# Nanobody design review: sarcosine oxidase gamma subunit

The target is a protein of the sarcosine oxidase gamma subunit family from Alphaproteobacteria, possibly a single domain of it.

Target sequence: MAFNSTVETLPEMGRFSLRCKRENTVAMSKALGFELPSSISEIAQSGNRSVLKLGPDEWMLTCPMEERSAIERSFAAIYPDAVHSLTDISSREVSIRISGPEAEELLTTSCPRDLSELKSGRGVRTIFDSVQVILTREDRDQFRLDVWRSFVPHVMGLLTVAVAEFECGL

Starting nanobody, numbered sequentially along the chain: EVQLVESGGGLVQAGGSLRLSCAASGSISIYNIMRWYRQAPGKQRELVASISSDGRTDYVDSVKGRFTISRDNAENTLYLQMNSLKPEDTAVYYCWDLTYRGVLKPYWGQGTQVTVSS

Modelled complex:
């Protein structure tokens, strides 16, 4: 059986953890430059910026590395009038993209979540083996794992074993 | 791009020994898995032996006790020591490397012929 999927680490990108109360989300949207998603797991994008709602008061923002300072300035300009927490987590996390016809099956080797219920354009905080990750379904056969840098060796090791098992059933 | 070059094949009498080598060019991944496969005429390619980057090995039953897979991580070279060779070991032997180079993907060598005469 030929394996036709890929597993790759993406280039570094800007990442922020944004937290605020519901009454401040309009101000957050203005600082970001587009509307924050209101439903958990929903992703909104504008230009090269993206935001995922992870919880009632929590979003993850992604952007090009060079835009980090502009985002920091825009959010600082509205504090403390619109109370929030914006934390640069760019160096803490690595993105791994898994693409192709075997992508969902590869993830199920270590992810207990029913991935058939994760629609394209949605993301969730979940578990990959023993590691907390953020899993995004970017398209039908394309996923992204956001993984704390210290856990990347473990996650890549699990993915390597899973791919090797597809290539040959030892 | 990884390139795999096998060597060490040839003609040997039954009961003899051969040592295959596979040199992998390019960057070394600490998470790779390397294998030997073989394909006899008219048959499907089959796994022979596998070795992980930390040295754990597996073998197909027909070669256990006769073949030893090993690797030199510093030289990024894979070996197969084949002892007590039998005519049924006659095949083209292929090096295989599943390695991460920004992308985790498998690579195949061109193969080296091993012929065991009775």
């Amino acid at each position: 059986m030929a394996f036709n999927s890929t597993v790759e680490t993406l280039p570094e990108m800007g990442r922020f953890s944004l937290r605020c109360k519901r009454e401040n989300t309009v101000a957050m949207s203005k600082a970001l430059g587009f509307e924050l998603p209101s439903s958990i797991s929903e992703i909104a994008q504008s230009g090269n910026r993206s935001v995922l709602k992870l919880g009632p008061d929590e979003w993850m923002l992604t952007c090009p590395m060079e835009e980090r300072s502009a985002i920091e300035r825009s959010f600082a300009a509205i504090y403390p009038d619109a109370v929030h927490s914006l934390t640069d987590i760019s160096s803490r996390e690595v993105s791994i993209r898994i693409s192709g016809p075997e992508a969902e099956e590869l993830l199920t080797t270590s992810c207990p979540r029913d991935l058939s219920e994760l629609k394209s354009g949605r993301g969730v905080r979940t578990i990959f083996d023993s590691v907390q990750v953020i899993l995004t379904r970017e398209d039908r056969d394309q996923f992204r794992l956001d993984v704390w840098r210290s856990f990347v060796p473990h996650v890549m090791g699990l993915l390597t074993v899973a791919v090797a098992e597809f290539e040959c059933g030892l | 791009e990884v390139q795999l070059v096998e060597s060490g094949g040839g003609l040997v009498q039954a009961g003899g020994s051969l040592r295959l080598s596979c040199a992998a060019s390019g960057s070394i991944s600490i998470y790779n898995i390397m294998r030997w496969y073989r394909q006899a005429p008219g048959k499907q390619r089959e796994l022979v032996a596998s070795i992980s980057s930390d040295g754990r090995t597996d073998y197909v039953d027909s070669v256990k006790g006769r073949f030893t897979i090993s690797r030199d991580n510093a030289e990024n070279t894979l070996y197969l020591q084949m002892n007590s060779l039998k005519p049924e070991d006659t095949a083209v032997y292929y090096c295989w490397d599943l390695t991460y180079r920004g992308v985790l993907k498998p690579y195949w060598g061109q193969g080296t012929q091993v012929t065991v005469s009775s």

All structures and effects on binding described here are computed predictions, not laboratory measurements.

## Trial 1: I33L and L104M

The binder's I33, in CDR1, touches target helix residues T160 and V161. Its L104, in CDR3, forms a backbone hydrogen bond with target strand residue V7 and rests against V7, T160 and V163. The edits are predicted to diminish binding sharply. The variant cannot be placed reliably; since both edits stay hydrophobic, shape may matter at one or both sites.

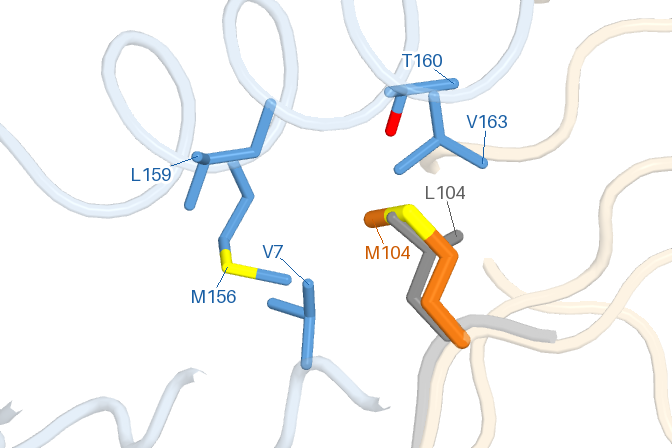
L104M near target V7, T160 and V163, with the old side chain gray, the new one orange and target residues blue. Here and below, any dashes link polar atoms that lie close in one sampled model; the text goes by what most predictions agree on, which may be fewer bonds.

## Trial 2: I33L and R35S

I33 lies against target T160 and V161, while its CDR1 neighbor R35 touches target A164 and hydrogen-bonds to its backbone. The predicted effect is strongly negative, with no dependable pose. Serine is probably too short to keep that bond, though I33L may also contribute.

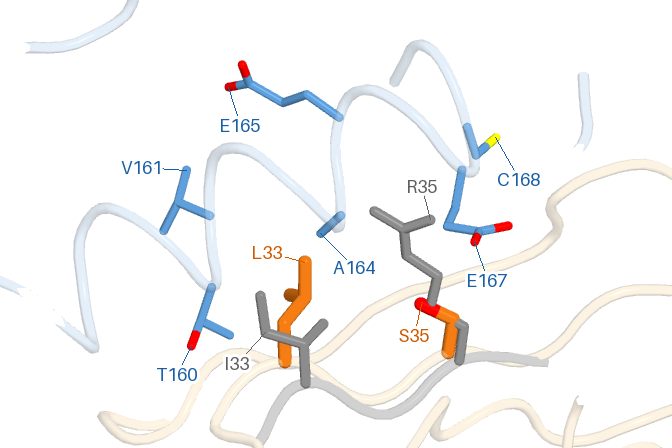
I33L and R35S overlaid on the baseline pose, near target T160, V161 and A164.

## Trial 3: W96F and Y100F

In CDR3, W96 contacts target A164 and E167. Y100 touches target T9 and M156 and hydrogen-bonds to the backbone and side chain of T9. The modelled interface deteriorates. The smaller F96 has no consistent contact, and F100 keeps its packing without the hydrogen bonds. Either loss could be responsible.

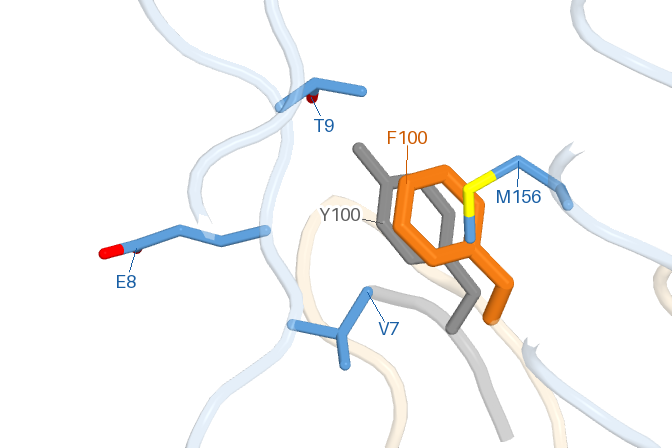
Y100F beside target T9 and M156.

## Trial 4: I33V and R35E

These edits replace I33, beside target T160 and V161, and R35, bonded to the target's A164 backbone. They are predicted to diminish binding greatly, and the binder's placement becomes uncertain. Glutamate cannot donate arginine's hydrogen bond, and valine offers less surface; both may matter.

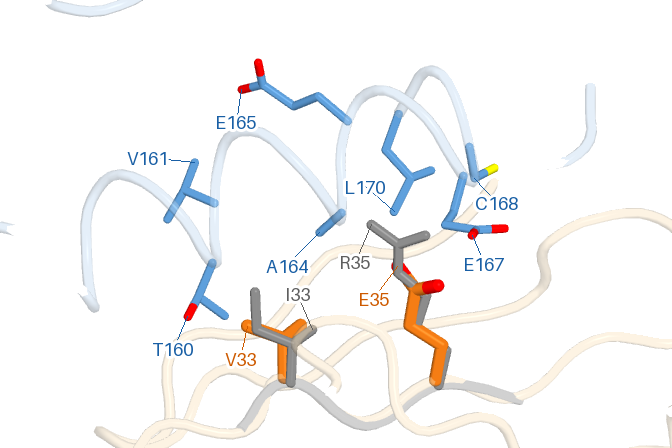
I33V and R35E overlaid on the baseline pose, near target V161, A164 and E165.

## Trial 5: Y31F and Y100F

Y31, in CDR1, touches target P153 and M156, while Y100 contacts target M156 and hydrogen-bonds to T9. The modelled interface improves greatly, and both edits enter the baseline.

F31 shifts onto target G157, T160 and V161, the binder's I30 picks up target P153, and F100 stays against T9 and M156. Losing the hydroxyl may let ring 31 settle on the helix where glycine leaves room. Neither edit is isolated, but Y100's hydrogen bonds appear dispensable here.

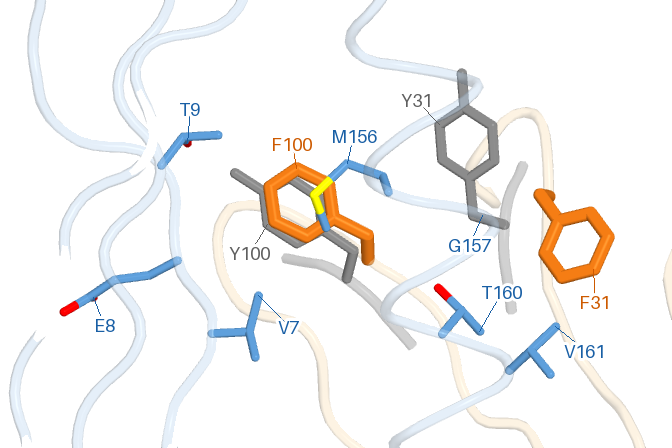
Y31F and Y100F with target T9, M156, G157, T160 and V161.

## Trial 6: I30S and P106A

I30, in CDR1, contacts target P153, and P106, in CDR3, grazes target E167. The predicted effect is positive, so both edits are carried forward. S30 has no lasting contact and A106 still only brushes E167, which leaves the gain unexplained.

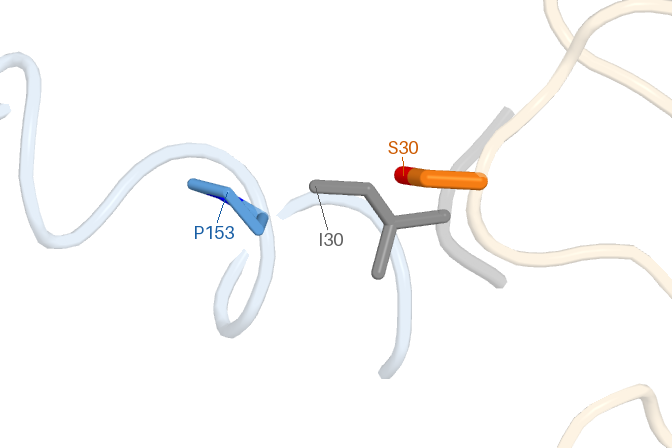
I30S near target P153.

## Trial 7: F100W and L104R

F100 rests on target T9 and M156; L104 pairs with the target's V7 backbone and sits among V7, T160 and V163. The modelled interface deteriorates severely, and no reliable pose emerges. A charge in this largely nonpolar site is a plausible cause, as is tryptophan's bulk.

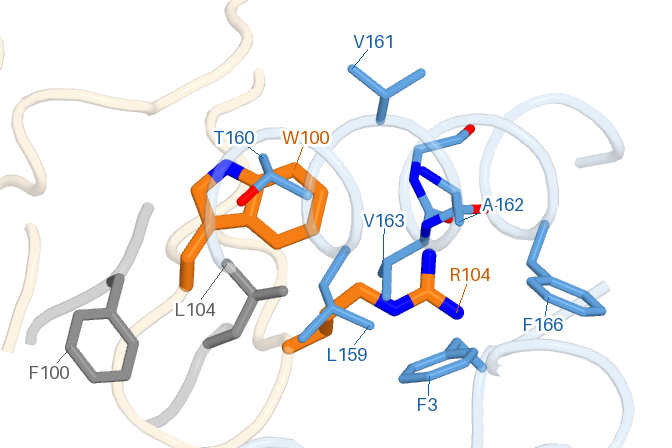
F100W and L104R overlaid on the baseline pose, near target L159, T160 and V163.

## Trial 8: R35K and V103S

R35 bonds to the target's A164 backbone and now touches both A164 and C168. V103, in CDR3, contacts target E8. The pair is predicted to diminish binding greatly. K35 keeps the hydrogen bond but loses the packing, while S103 still meets E8. Arginine's broad tip may matter beyond its charge, or serine may support the strand less well than valine.

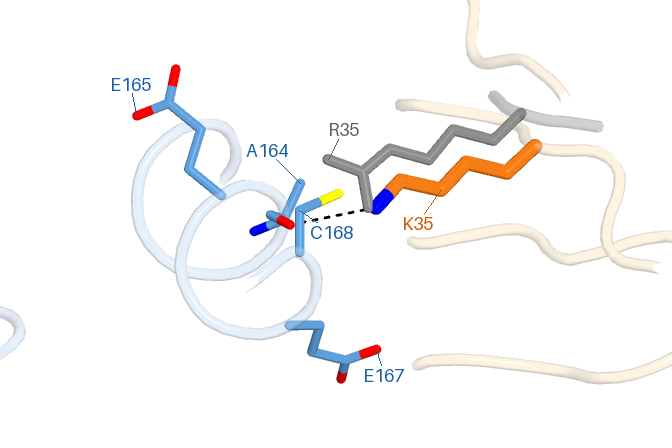
R35K beside target A164 and C168.

## Trial 9: N32Q and G102R

N32, in CDR1, skims target T160, and G102, in CDR3, pairs backbone to backbone with target T9. The predicted effect is strongly negative.

R102 keeps that bond and adds a salt bridge to target E8, while Q32 and V103 press against target T160 and T6, respectively. However, F31 loses target G157, T160 and V161, a loss that seems to outweigh the additions.

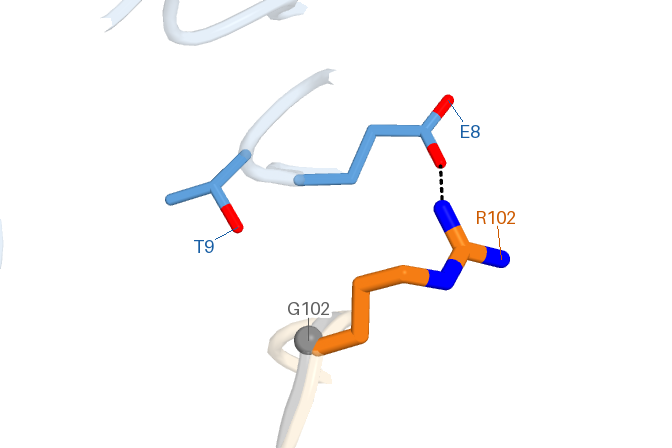
G102R with target E8 and T9.

## Trial 10: F31L and L104N

F31 covers target G157, T160 and V161, and L104 sits between the target strand at V7 and the helix at T160 and V163. The modelled interface deteriorates sharply. No trustworthy placement results, perhaps because asparagine is too polar for its site or leucine lacks the flat face of a ring.

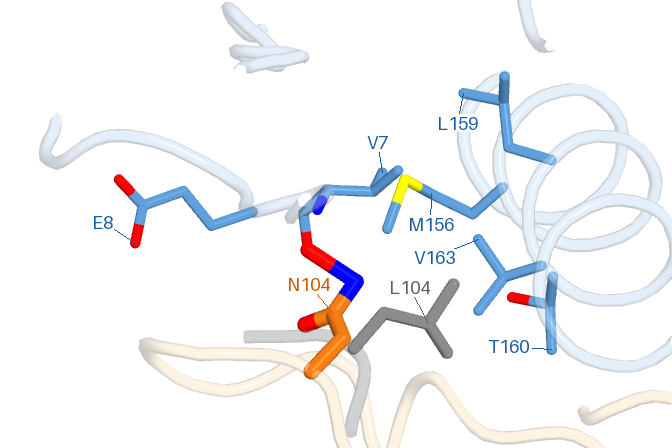
L104N near target V7, T160 and V163.

## Trial 11: R101D and L104I

R101, in CDR3, has no stable target contact; L104 touches target V7, T160 and V163. The edits are predicted to boost binding, and both join the baseline.

I104 retains those contacts and the V7 backbone bond while also reaching target M156 and L159. Its branching close to the backbone plausibly suits both the strand and this hydrophobic groove. D101 forms no stable contact either, but an indirect contribution remains possible.

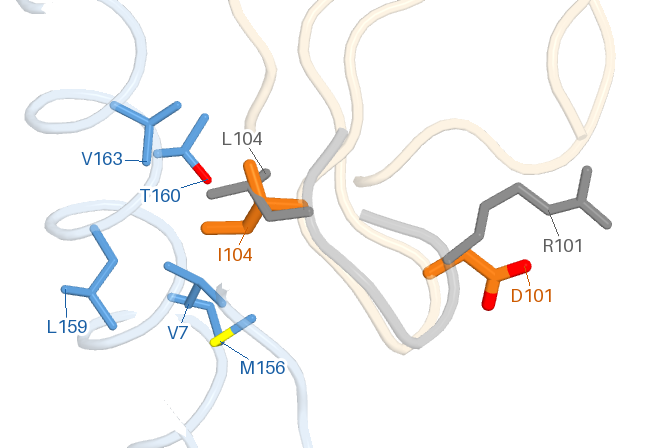
R101D and L104I with target V7, M156, L159, T160 and V163.

## Trial 12: R35E and L98F

R35 engages target A164 and C168, while L98, in CDR3, lies on target T160, V163 and A164. A large negative effect is predicted, with the pose unresolved. Glutamate may be repelled by the target's nearby E165 and E167, and phenylalanine may crowd the helix.

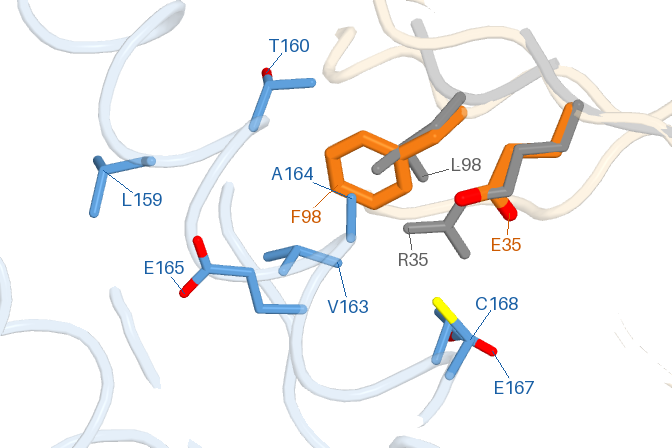
R35E and L98F overlaid on the baseline pose, near target V163, A164, E165 and E167.

## Trial 13: I33V and S50T

I33 contacts target T160 and V161; S50, in CDR2, has no regular partner. The modelled interface deteriorates. V33 now touches target V161 and A164, T50 grazes target L170, and F31 trades T160 and V161 for P153 and M156. This suggests that I33 helps position the ring, although S50T cannot be excluded.

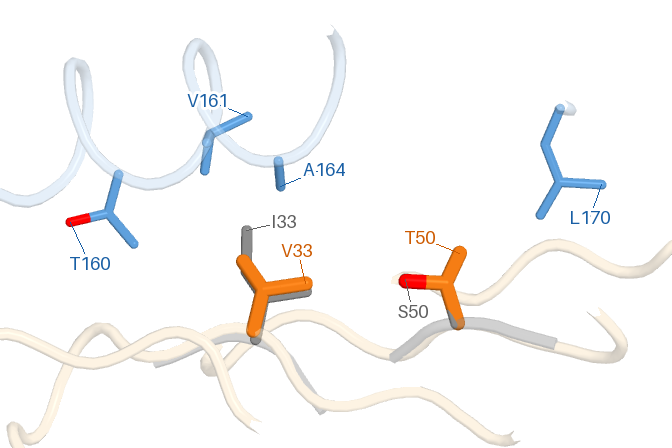
I33V and S50T with target T160, V161, A164 and L170.

## Trial 14: W96Y and I104F

W96 touches target E167, and I104 fills the groove between target V7 and the helix. These edits are predicted to diminish binding severely, leaving no credible pose. Phenylalanine may be too large for the groove, and tyrosine may not replace tryptophan's surface.

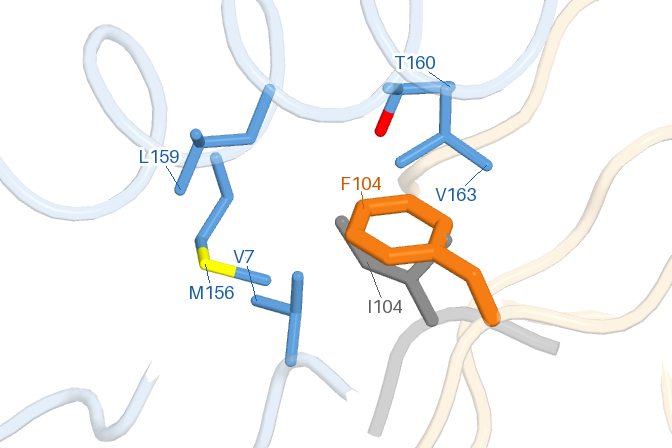
I104F among target V7, M156, L159, T160 and V163.

## Trial 15: F31L and L98M

F31 spans target G157, T160 and V161, and L98 meets target T160, V163 and A164. The predicted effect is strongly negative. L31 keeps only G157, M98 exchanges T160 for E167, and the binder's I33 loses T160 and V161. Looser packing around the middle of the helix is the likely cost.

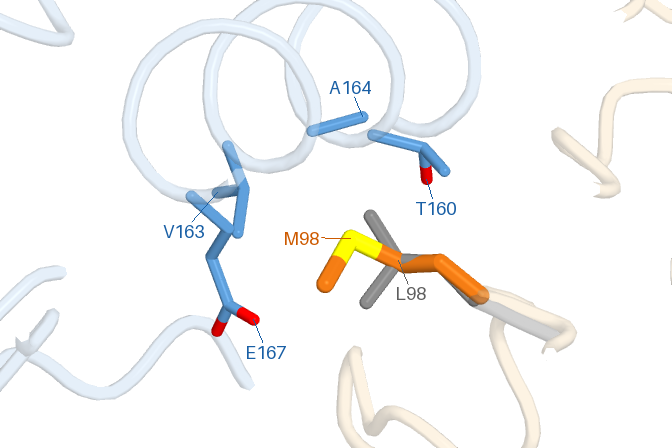
L98M beside target T160, V163, A164 and E167.

## Trial 16: F31R and D58F

F31 lies over target G157, T160 and V161, while D58, in CDR2, just reaches target L170. The modelled interface deteriorates. F58 settles against L170, but R31 retains only G157. The added contact at the edge apparently fails to make up for the lost ring.

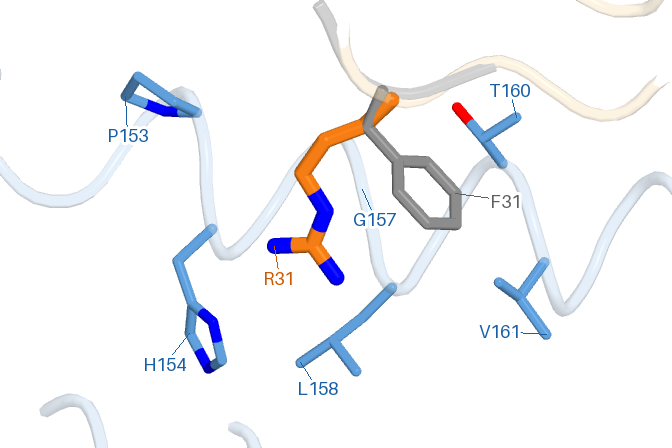
F31R near target G157, T160 and V161.

## Trial 17: F100G and G102D

F100 rests on target M156, and G102 hydrogen-bonds through its backbone to target T9. Together the edits are predicted to diminish binding. D102 still bonds to T9, but G100 hardly reaches M156. Lost hydrophobic cover or a more flexible loop could explain this.

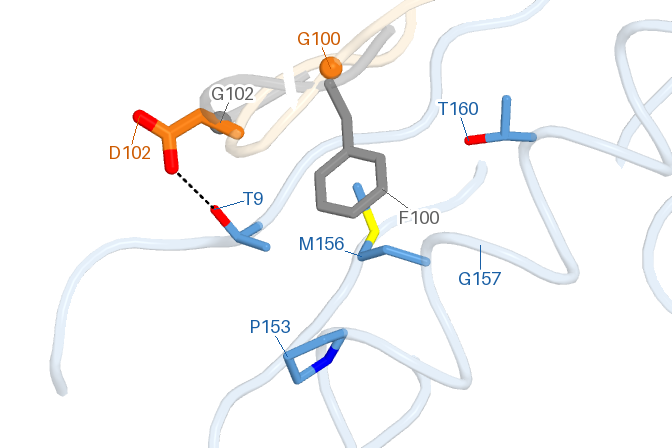
F100G and G102D with target T9 and M156.

## Trial 18: R35Y and L98E

R35 holds the target's A164 backbone and touches C168; L98 contacts target T160, V163 and A164. The modelled interface deteriorates greatly, and the binder has no settled position. Glutamate would probably bury a charge against the helix, and tyrosine may miss arginine's hydrogen bond.

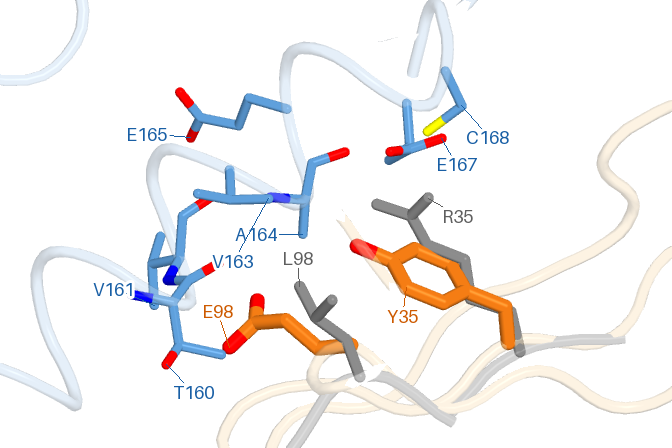
R35Y and L98E overlaid on the baseline pose, near target T160, V163, A164 and C168.

## The design with I30S, Y31F, Y100F, R101D, L104I and P106A

The overall best design is the baseline set in trial 11, which also carries the edits of trials 5 and 6. Its interface is predicted with confidence and improves greatly on the start.

Final sequence: EVQLVESGGGLVQAGGSLRLSCAASGSISSFNIMRWYRQAPGKQRELVASISSDGRTDYVDSVKGRFTISRDNAENTLYLQMNSLKPEDTAVYYCWDLTFDGVIKAYWGQGTQVTVSS

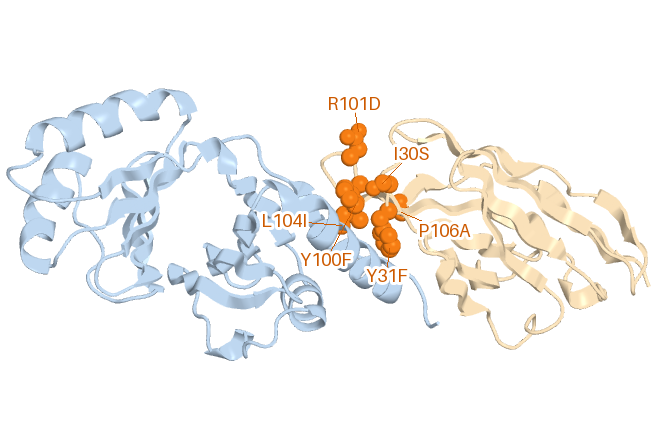
The whole final complex, with the target pale blue, the binder pale orange and side chains that differ from the start as orange spheres.

## What this target wants from a binder

The predictions favor closely fitted hydrophobic side chains along the target helix from M156 to E167. On the binder, these are phenylalanine at 31 and 100, isoleucine at 33 and 104, leucine at 98 and tryptophan at 96. The backbones of binder G102 and I104 pair with the target strand at T9 and V7, with V103 resting on target E8. Binder R35 supplies a hydrogen bond and packing at target A164, and framework L47 covers target C168 and L170.

Because edits come in pairs, individual penalties are inferences. The predictions disfavor every tested variant that replaces R35, even with lysine, or that changes I33, W96 or L98. They also argue against removing the ring at 31 or 100, and against polar, charged, aromatic or methionine side chains at 104. New contacts at the edge do not appear worth pursuing if they come with lost packing on target T160 and V161.